Biochemist: The target is a nitrogen regulatory protein of the P-II family, from Bacteria, and the sequence may be one domain of it: MTLPKHPRTLLVIIAEAALEKSLARDVRRLGAHGYTVYDVRGAGHSGIREGSWEADRSIEMKVICEAEVADRIAAHVLAEYGANFGLSLFFAAVDVLRPGKY
The starting binder is a nanobody: QVQLVESGGGLVQAGGSLRLSCAASGNLYNINIYGWYRQTPGSQRELVATIKISRSTGAGNTNYVDSVKGRFTISGDNAKNTVYLQMSSLKPEDTAVYYCNLKDFDKDDGGIYDYWGQGTQVTVSS

Co-folded model of the target and the binder:
């Protein structure tokens, strides 16, 4: 028996913790059905282009949604916060079993 | 209610300097992104520079559009809720109305409140 799999996009946002509530509002407003968030710790990035992260706290937010929704969210997040906040985004292809939830 | 008041504009010869100020009145949340924008008639507002100010960590990241790098400096005075744009080596193409923008972040409820000043004219003659 083969499980019925449906493709979706996983968008991962790693950001300064100060953005948590703003990001939560953004992802919901832009079409995500939900998100998961947790506190993370990481080594400081030494890359010139990434800037400095505040030593305080970081979060990772995960959003599973349609690819078009993930693109809208990522574009908005980069445009609103990318110049002035520590921020990293990446995408992964995933399969879900209950497509109406994503 | 927050209000922004720009000052420091005027007429200056090419090669000269001006310092713009933007004073914010009212109660601000903990994280403030100030930006200077400029606009000529018939064009969209163009970002010039931004500065992030946090009450917990002080003044932080600044950013500039390429055309002003090395000539303009944005800075802030957190105690006075005021930011400055020091403009040096001014060129006629810097002539525009300069607007102050503030994005005030409420980290507790996720609100982002956007404010604009009325603008100050900068005119650079050759």
């Amino acid at each position: 028996m083969t499980l019925p799999k449906h493709p979706r996009t996983l968008l991962v946002i790693i950001a300064e913790a100060a953005l948590e509530k703003s990001l939560a509002r953004d992802v919901r407003r832009l079409g995500a059905h939900g998100y998961t968030v947790y506190d993370v710790r990481g080594a400081g990035h030494s890359g010139i282009r990434e800037g400095s992260w505040e030593a305080d706290r970081s979060i990772e937010m995960k959003v599973i949604c349609e690819a078009e929704v993930a693109d809208r969210i990522a574009a908005h997040v980069l445009a609103e916060y990318g110049a002035n906040f520590g921020l990293s985004l990446f995408f992964a292809a995933v399969d879900v079993l209950r497509p109406g939830k994503y | 209610q927050v209000q922004l008041v720009e000052s420091g504009g005027g007429l200056v010869q090419a090669g000269g300097s001006l310092r713009l100020s933007c004073a914010a009145s009212g109660n601000l949340y903990n994280i403030n992104i100030y930006g200077w924008y400029r606009q000529t008639p018939g064009s969209q507002r163009e970002l010039v520079a931004t500065i992030k100010i946090s009450r917990s960590t002080g003044a932080g990241n600044t950013n500039y559009v390429d055309s002003v790098k090395g000539r303009f400096t944005i800075s802030g005075d957190n105690a006075k809720n005021t930011v400055y744009l020091q403009m040096s080596s001014l060129k006629p193409e810097d002539t525009a109305v300069y607007y102050c923008n503030l994005k005030d972040f409420d980290k507790d409820d996720g609100g982002i409140y956007d404010y604009w000043g009325q603008g100050t004219q900068v005119t650079v003659s050759s």
The structures and the binding effects we discuss are all computed; they may be plausible, but none has been measured. The first design, counting residues straight along the chain, changes Ile33 to His in CDR1 and Lys52 to Arg in CDR2. How does it fare?

Structural biologist: It ranks worse than the start, which stays the incumbent. In the starting design, Ile33 packs against the target's Asn84 and Phe85. Lys52 forms salt bridges with the target's Glu16 and Glu54, hydrogen-bonds to the backbone of Asn84 and lies against Phe85. The model can't place the new side chains reliably. Arg keeps the positive charge, so charge alone doesn't account for the drop; the polar His may suit Phe85 less well than Ile does.

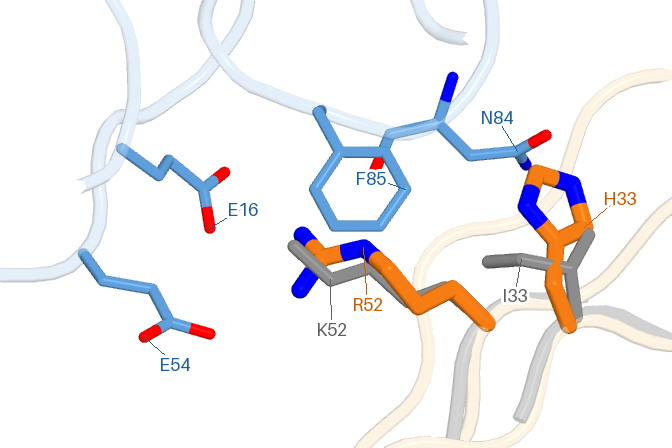
Close-up of Ile33 to His and Lys52 to Arg laid onto the earlier pose, with old side chains gray, new ones orange and the target's Glu16, Glu54, Asn84 and Phe85 blue. In every panel, a dashed line is a polar contact in that particular model; only those that persist from model to model count as bonds in the text.

Biochemist: The next design has three substitutions: Ser54 to Tyr and Thr57 to Glu in CDR2, and Gly111 to Asp in CDR3.

Structural biologist: This one is predicted to bind better, and all three carry forward. Before, Ser54 has no lasting contact, while Thr57 and Gly111 only graze the target's Glu54 and Arg25. Now Tyr54 hydrogen-bonds to the target's Glu16 and covers Ala18, Glu54 and Ala55. The Glu57 side chain hydrogen-bonds to the backbone of Glu54 and Ala55 and packs on Trp53. Asp111 forms a salt bridge with Arg25, as opposite charges should allow. The pose shifts, and hydrogen bonds from the binder's Thr50 and Asn63 disappear. The three gains can't be ranked against one another.

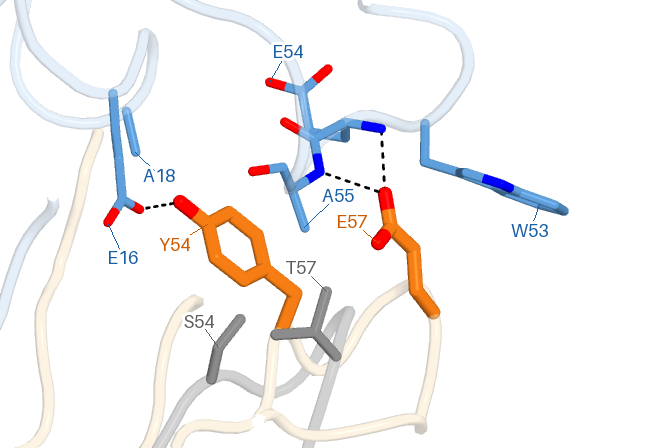
Close-up of Ser54 to Tyr and Thr57 to Glu, with the target's Glu16, Ala18, Trp53, Glu54 and Ala55.

Biochemist: On that incumbent, take Ile33 to Asn, Lys52 to Asn and, in CDR3, Asp109 to Tyr.

Structural biologist: By the model, it is far less likely to bind, so none is kept. Ile33 still packs on the target's Asn84 and Phe85, and Lys52 still pairs with Glu16 and reaches the backbone of Asn84. Asp109 makes a hydrogen bond to Arg25 through its own backbone. No dependable placement exists for the replacements. One likely cost is at position 52, where Asn has no charge to offer Glu16.

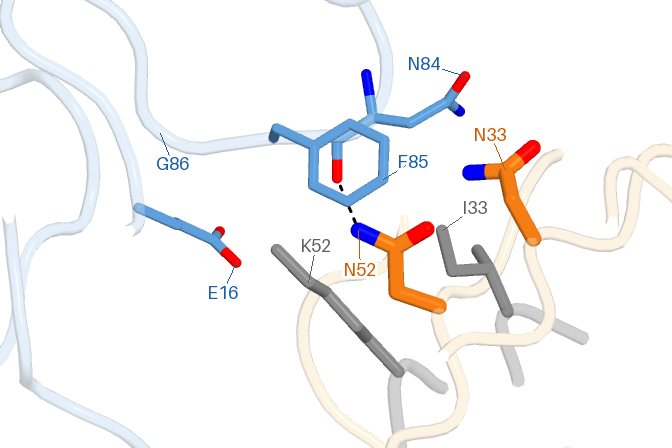
Close-up of Ile33 to Asn and Lys52 to Asn, with the target's Glu16, Asn84, Phe85 and Gly86.

Biochemist: Now two CDR3 substitutions, Phe105 to Leu and Ile112 to Tyr.

Structural biologist: Predicted binding is far stronger, and this becomes the incumbent. Phe105 packs on the target's Ala18, Leu19 and Phe85; Leu105 keeps Ala18 and Phe85 but gives up Leu19. Ile112 touches only Tyr81, whereas Tyr112 spreads over Glu80, Tyr81 and Phe85. A salt bridge from the binder's Asp108 to Lys21 is lost. The larger, aromatic Tyr112 plausibly helps through its broader contact, but the pair was never separated.

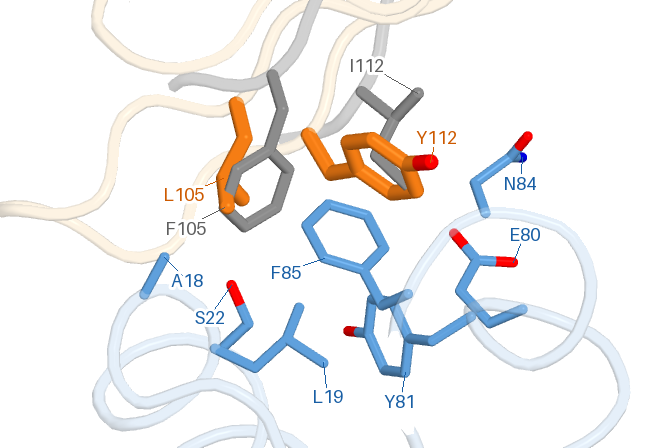
Close-up of Phe105 to Leu and Ile112 to Tyr, with the target's Ala18, Leu19, Ser22, Glu80, Tyr81, Asn84 and Phe85.

Biochemist: What about Gly110 to Leu with Tyr112 to Asp, both in CDR3?

Structural biologist: That pair is predicted to be severely damaging, and the incumbent stands. Gly110 uses its backbone to hydrogen-bond with the target's Ser22 and Arg25, and Tyr112 covers Glu80, Tyr81 and Phe85. The new residues have no trustworthy pose. Asp112 would be small and negative near Glu80, which probably suits that site poorly.

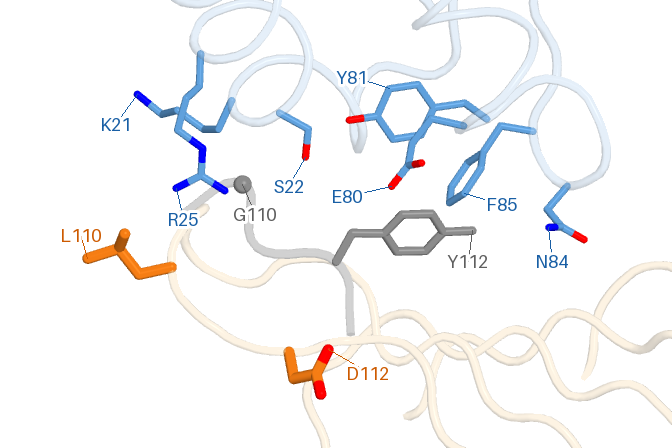
Close-up of Gly110 to Leu and Tyr112 to Asp laid onto the earlier pose, with the target's Lys21, Ser22, Arg25, Glu80, Tyr81, Asn84 and Phe85.

Biochemist: A gentler change at 112, then: Tyr112 to Phe, along with Asp109 to Trp.

Structural biologist: It ranks far worse, and neither is kept. Phe112 packs on the same three target residues as Tyr112 did. Asp109, which had only brushed Lys21 and Arg25, becomes a Trp whose backbone hydrogen-bonds to Arg25. The pose shifts, and the binder's Glu57 loses its packing on Trp53. These contacts don't explain so large a drop, nor say which substitution is to blame.

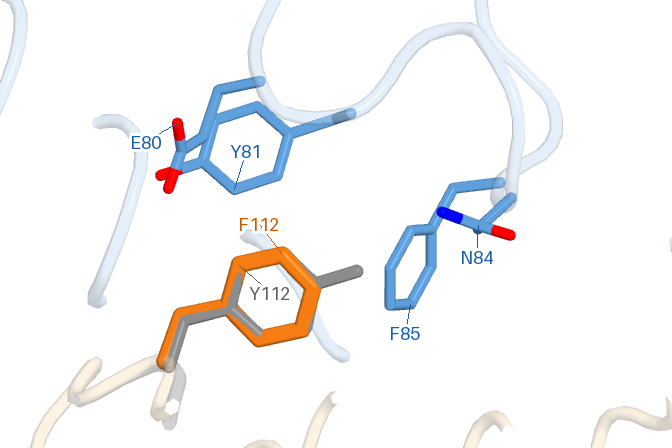
Close-up of Tyr112 to Phe, with the target's Glu80, Tyr81, Asn84 and Phe85.

Biochemist: Next, Asp108 to Glu and Tyr112 to Ile.

Structural biologist: The model expects weaker binding, so the incumbent remains. Residue 108 grazes the target's Lys21 either way. Ile112 retains Tyr81 but loses Glu80 and Phe85, and the binder's Ile31 and Lys52 also come away from Phe85. Ile's smaller, non-aromatic side chain probably covers less of this patch.

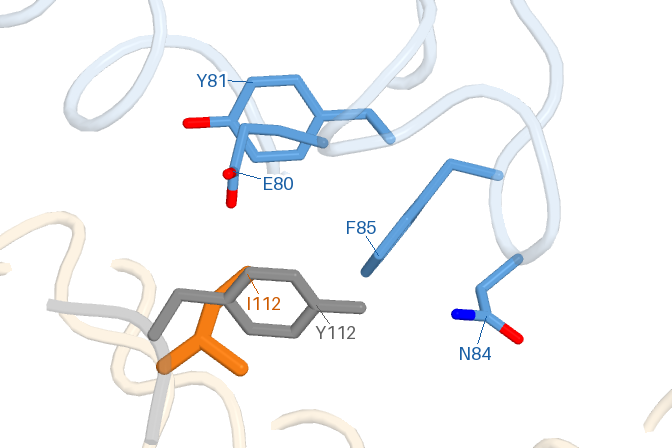
Close-up of Tyr112 to Ile, with the target's Glu80, Tyr81, Asn84 and Phe85.

Biochemist: Three at once: Glu57 to Trp in CDR2, with Asp109 to Glu and Asp111 to Tyr in CDR3.

Structural biologist: Far less likely to bind, by the model; all three are dropped. Trp57 rests on the target's Ala55 but lacks Glu57's hydrogen bonds to the backbone of Glu54 and Ala55. Glu109 gains a salt bridge with Lys21. Tyr111 packs on Lys21 and pairs backbone to backbone with Ala18, but the salt bridge from Asp111 to Arg25 is gone. The binder settles in a different pose. Losing the charged contact at 111 may contribute, since Tyr can't replace it.

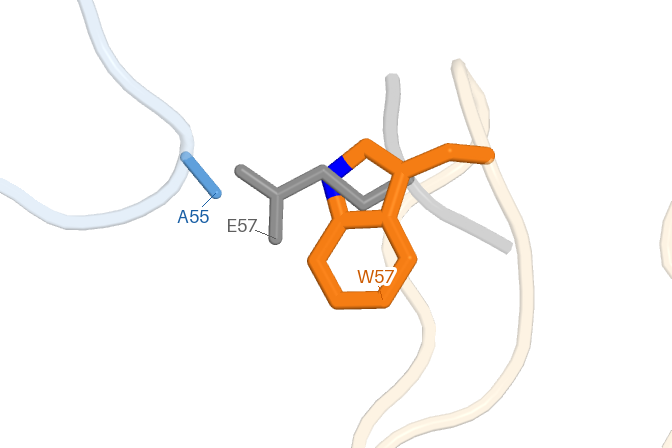
Close-up of Glu57 to Trp, with the old binder laid onto the new pose and the target's Ala55.

Biochemist: And Leu105 to Gly with Gly110 to Pro, in CDR3?

Structural biologist: Predicted binding is much weaker, and the incumbent holds. Leu105 packs on the target's Ala18 and Phe85, while Gly110 holds Ser22 and Arg25 through its backbone. The altered loop can't be placed with confidence. Gly105 has no side chain to fill the greasy contact, which is a probable part of the loss.

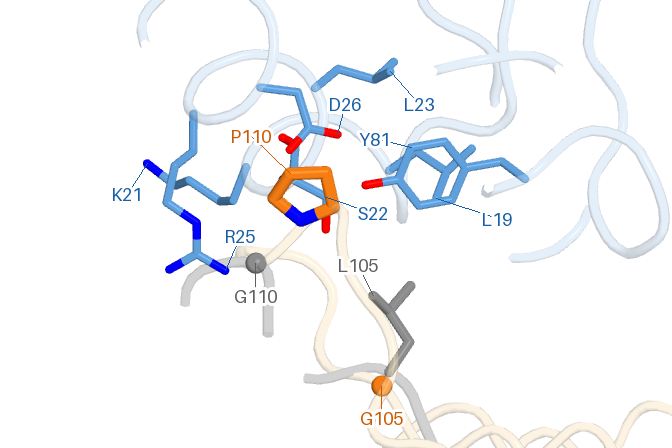
Close-up of Leu105 to Gly and Gly110 to Pro laid onto the earlier pose, with the target's Leu19, Lys21, Ser22, Leu23, Arg25, Asp26 and Tyr81.

Biochemist: Consider Tyr54 to Trp, Glu57 to Tyr and Tyr112 to Arg.

Structural biologist: This design is predicted to bind far worse and isn't adopted. Trp54 still packs on the target's Ala18, Glu54 and Ala55 but drops the hydrogen bond to Glu16. Tyr57 keeps only Glu54. Arg112 gains salt bridges with Asp26 and Glu80, yet sits near the like-charged Arg29 and no longer touches Phe85. New salt bridges evidently don't guarantee a better prediction; the lost polar contacts at 54 and 57 may weigh more.

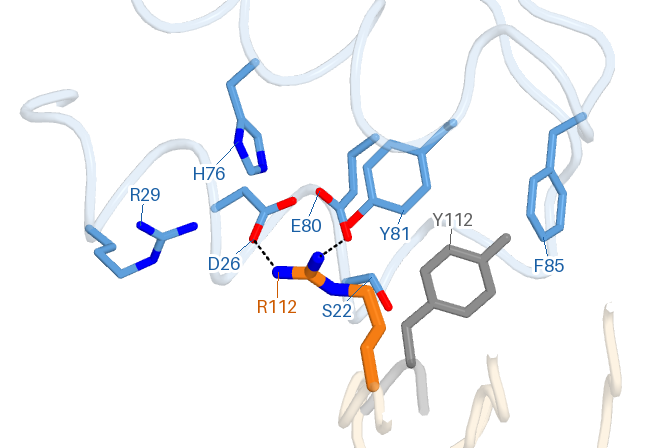
Close-up of Tyr112 to Arg, with the target's Ser22, Asp26, Arg29, His76, Glu80, Tyr81 and Phe85.

Biochemist: Then Ile31 to His in CDR1, Tyr54 to Gly and Gly110 to Tyr.

Structural biologist: It ranks worse, leaving the incumbent in place. His31 moves from the target's Ala18 and Phe85 to Trp53, and Gly54 touches nothing steadily. Tyr110 does find partners: it packs on Ala17, Glu20, Asp39, Arg57 and Ile59, and hydrogen-bonds to Asp39 and Arg57. But the pose shifts, and the binder's Lys52 loses Phe85 and the backbone of Asn84. Gly54 lacks any side chain to do Tyr54's work, a likely cost that the new contacts don't offset.

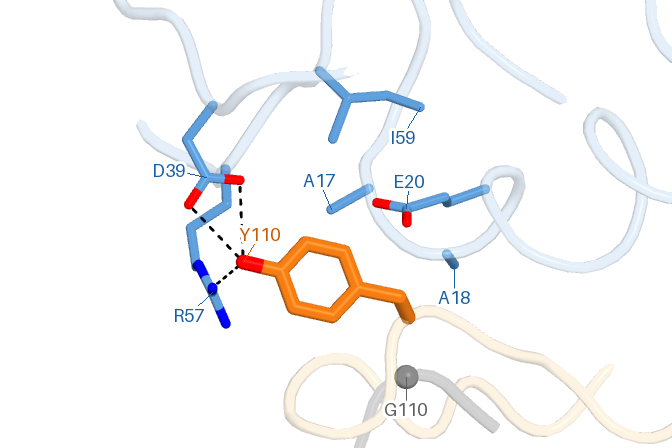
Close-up of Gly110 to Tyr, with the old binder laid onto the new pose and the target's Ala17, Ala18, Glu20, Asp39, Arg57 and Ile59.

Biochemist: Two smaller-looking substitutions: Tyr54 to Asp and Asp111 to Asn.

Structural biologist: Together they are predicted to be highly damaging, so both are discarded. Asp54 keeps only the target's Ala55, losing Glu16, Ala18 and Glu54. Asn111 still hydrogen-bonds to Arg25, but without a charge it can't form the salt bridge. The binder's Glu57 also loses its hydrogen bonds to the backbone of Glu54 and Ala55. A negative Asp54 near Glu16 and Glu54 is probably unfavorable.

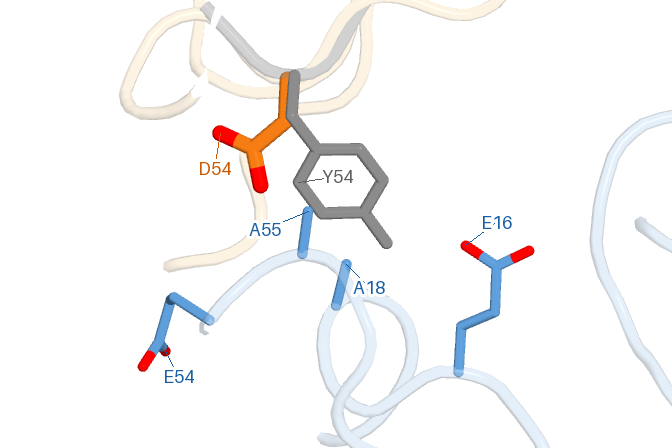
Close-up of Tyr54 to Asp, with the target's Glu16, Ala18, Glu54 and Ala55.

Biochemist: Staying in CDR3, Lys107 to His and Gly110 to Val.

Structural biologist: Much less likely to bind, according to the model, and the incumbent is unchanged. Lys107 lies against the target's Ala18, and Gly110 makes its usual backbone hydrogen bonds to Ser22 and Arg25. Neither replacement gets a reliable pose. Val's added bulk may not fit where Gly sits, though the pair leaves that unproven.

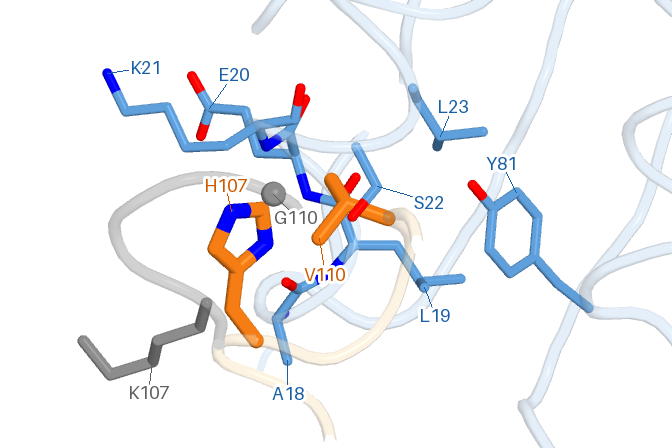
Close-up of Lys107 to His and Gly110 to Val laid onto the earlier pose, with the target's Ala18, Leu19, Glu20, Lys21, Ser22, Leu23 and Tyr81.

Biochemist: Ile33 to His comes up again, this time with Glu57 to Ser.

Structural biologist: Predicted binding is far weaker, and neither is retained. Ile33 packs on the target's Asn84 and Phe85; Glu57 packs on Trp53 and Glu54 and hydrogen-bonds to the backbone of Glu54 and Ala55. The model is unsure where His33 and Ser57 go. Ser is probably too short to replace all that Glu57 does.

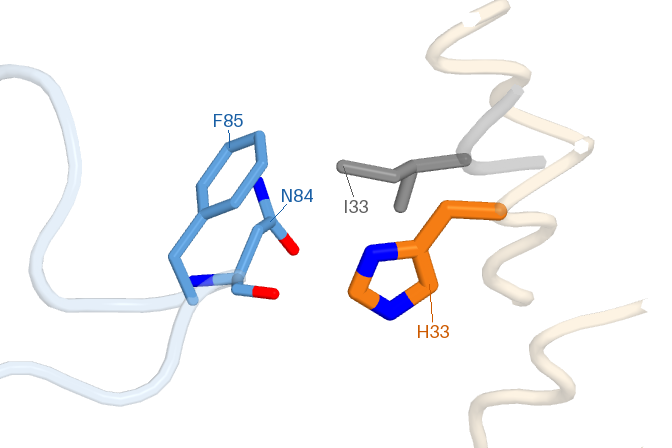
Close-up of Ile33 to His, with the target's Asn84 and Phe85.

Biochemist: Now Ile31 to Val in CDR1 and Asp109 to Lys in CDR3.

Structural biologist: The pair is predicted to be advantageous and becomes the new incumbent. Oddly, Val31 keeps the target's Phe85 but loses Ala18, and Lys109 grazes Lys21 and Arg25 just as Asp109 did. Putting a positive charge beside two others gives no obvious benefit, so the contacts don't explain the gain.

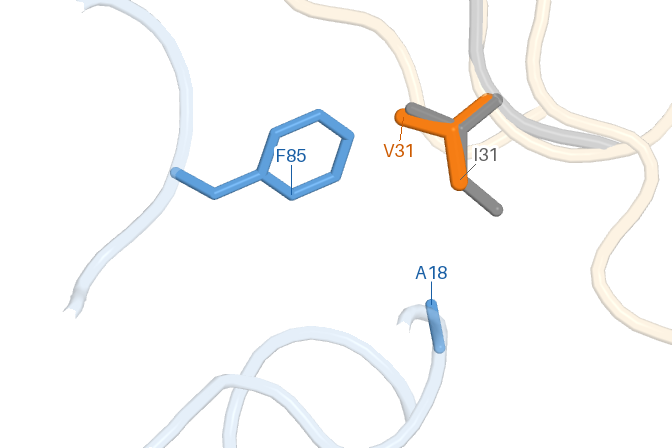
Close-up of Ile31 to Val, with the target's Ala18 and Phe85.

Biochemist: On this incumbent, Tyr54 to Ile and Lys107 to Arg.

Structural biologist: It ranks far worse, and both are rejected. Ile54 holds only the target's Ala55. Arg107 leaves Ala18, packs on Arg57, and hydrogen-bonds to the backbone of Ala55, in a different overall pose. Ile can't hydrogen-bond to Glu16 through its side chain as Tyr does, which may be one cause.

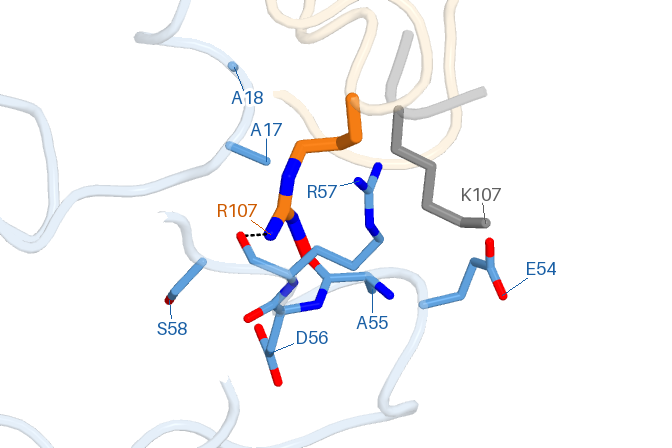
Close-up of Lys107 to Arg, with the old binder laid onto the new pose and the target's Ala17, Ala18, Glu54, Ala55, Asp56, Arg57 and Ser58.

Biochemist: Next, Val31 to Met, Lys109 to Tyr and Gly110 to Glu.

Structural biologist: The model predicts much poorer binding, so the incumbent stays. Val31 packs on the target's Phe85, Lys109 barely meets Lys21 and Arg25, and Gly110 hydrogen-bonds through its backbone to Ser22 and Arg25. None of the new side chains is placed reliably. Glu110's size may be a problem next to the target, but three changes hide the cause.

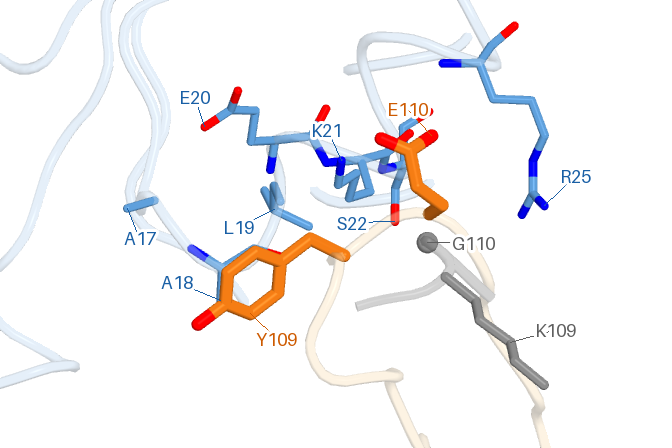
Close-up of Lys109 to Tyr and Gly110 to Glu laid onto the earlier pose, with the target's Ala17, Ala18, Leu19, Glu20, Lys21, Ser22 and Arg25.

Biochemist: And Tyr54 to Ile with Glu57 to Ser?

Structural biologist: Far worse predicted binding again, and neither carries forward. Ile54 keeps just the target's Ala55, and Ser57 has no steady partner, though Glu57's negative charge had sat close to Glu54. The pose shifts: the binder's Lys52 gains a salt bridge with Asp56, but Val31 leaves Phe85 and Lys107 leaves Ala18. Losing the polar reach of both Tyr54 and Glu57 is a reasonable explanation.

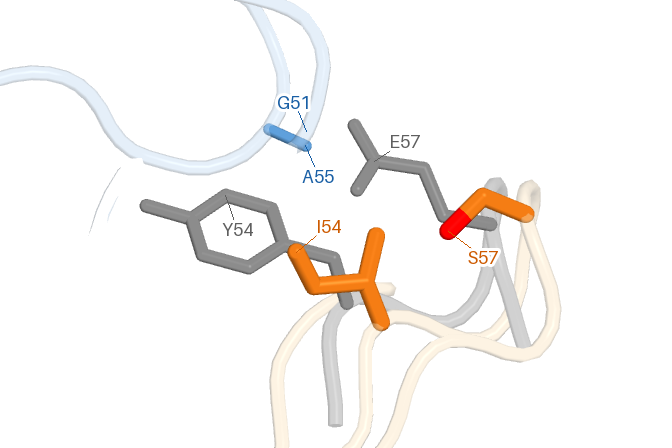
Close-up of Tyr54 to Ile and Glu57 to Ser, with the old binder laid onto the new pose and the target's Gly51 and Ala55.

Biochemist: Which design is best overall?

Structural biologist: The incumbent carrying Val31, Tyr54, Glu57, Leu105, Lys109, Asp111 and Tyr112. It is predicted to bind far better than the starting nanobody, with a confidently modelled interface. Its sequence is: QVQLVESGGGLVQAGGSLRLSCAASGNLYNVNIYGWYRQTPGSQRELVATIKIYRSEGAGNTNYVDSVKGRFTISGDNAKNTVYLQMSSLKPEDTAVYYCNLKDLDKDKGDYYDYWGQGTQVTVSS

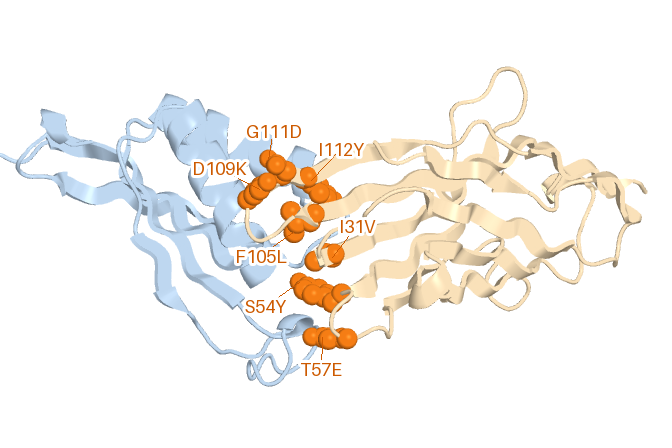
The whole final complex, with the target pale blue, the binder pale orange and the side chains that differ from the start as orange spheres.

Biochemist: So what does this target want from a binder?

Structural biologist: The predictions favor a greasy center around the target's Phe85, ringed by polar and charged contacts. Ile33 and Leu105 serve that center; His or Asn at 33 and Gly at 105 appear only in designs that rank worse. At 31, Val is in the best design, though its own contribution is unclear. Lys52 suits Glu16 and the backbone of Asn84, and neither Arg nor Asn improves on it.

In CDR2, the predictions favor Tyr54, which combines an aromatic surface with a hydrogen bond to Glu16, and Glu57, which reaches the backbone of Glu54 and Ala55. In CDR3, they favor a negative Asp111 facing Arg25 and a broad Tyr112 over Glu80, Tyr81 and Phe85. Lys107 is best left alone on present evidence, and so is Gly110: Leu, Pro, Tyr, Val and Glu all appear there in designs that rank worse. Position 109 stays puzzling, because Lys comes with a gain that its contacts don't explain.

Avoid giving up these contacts for new ones elsewhere, since several designs gain salt bridges or hydrogen bonds and still rank worse. And because every design changes at least two residues, each of these preferences is an inference, not an isolated effect.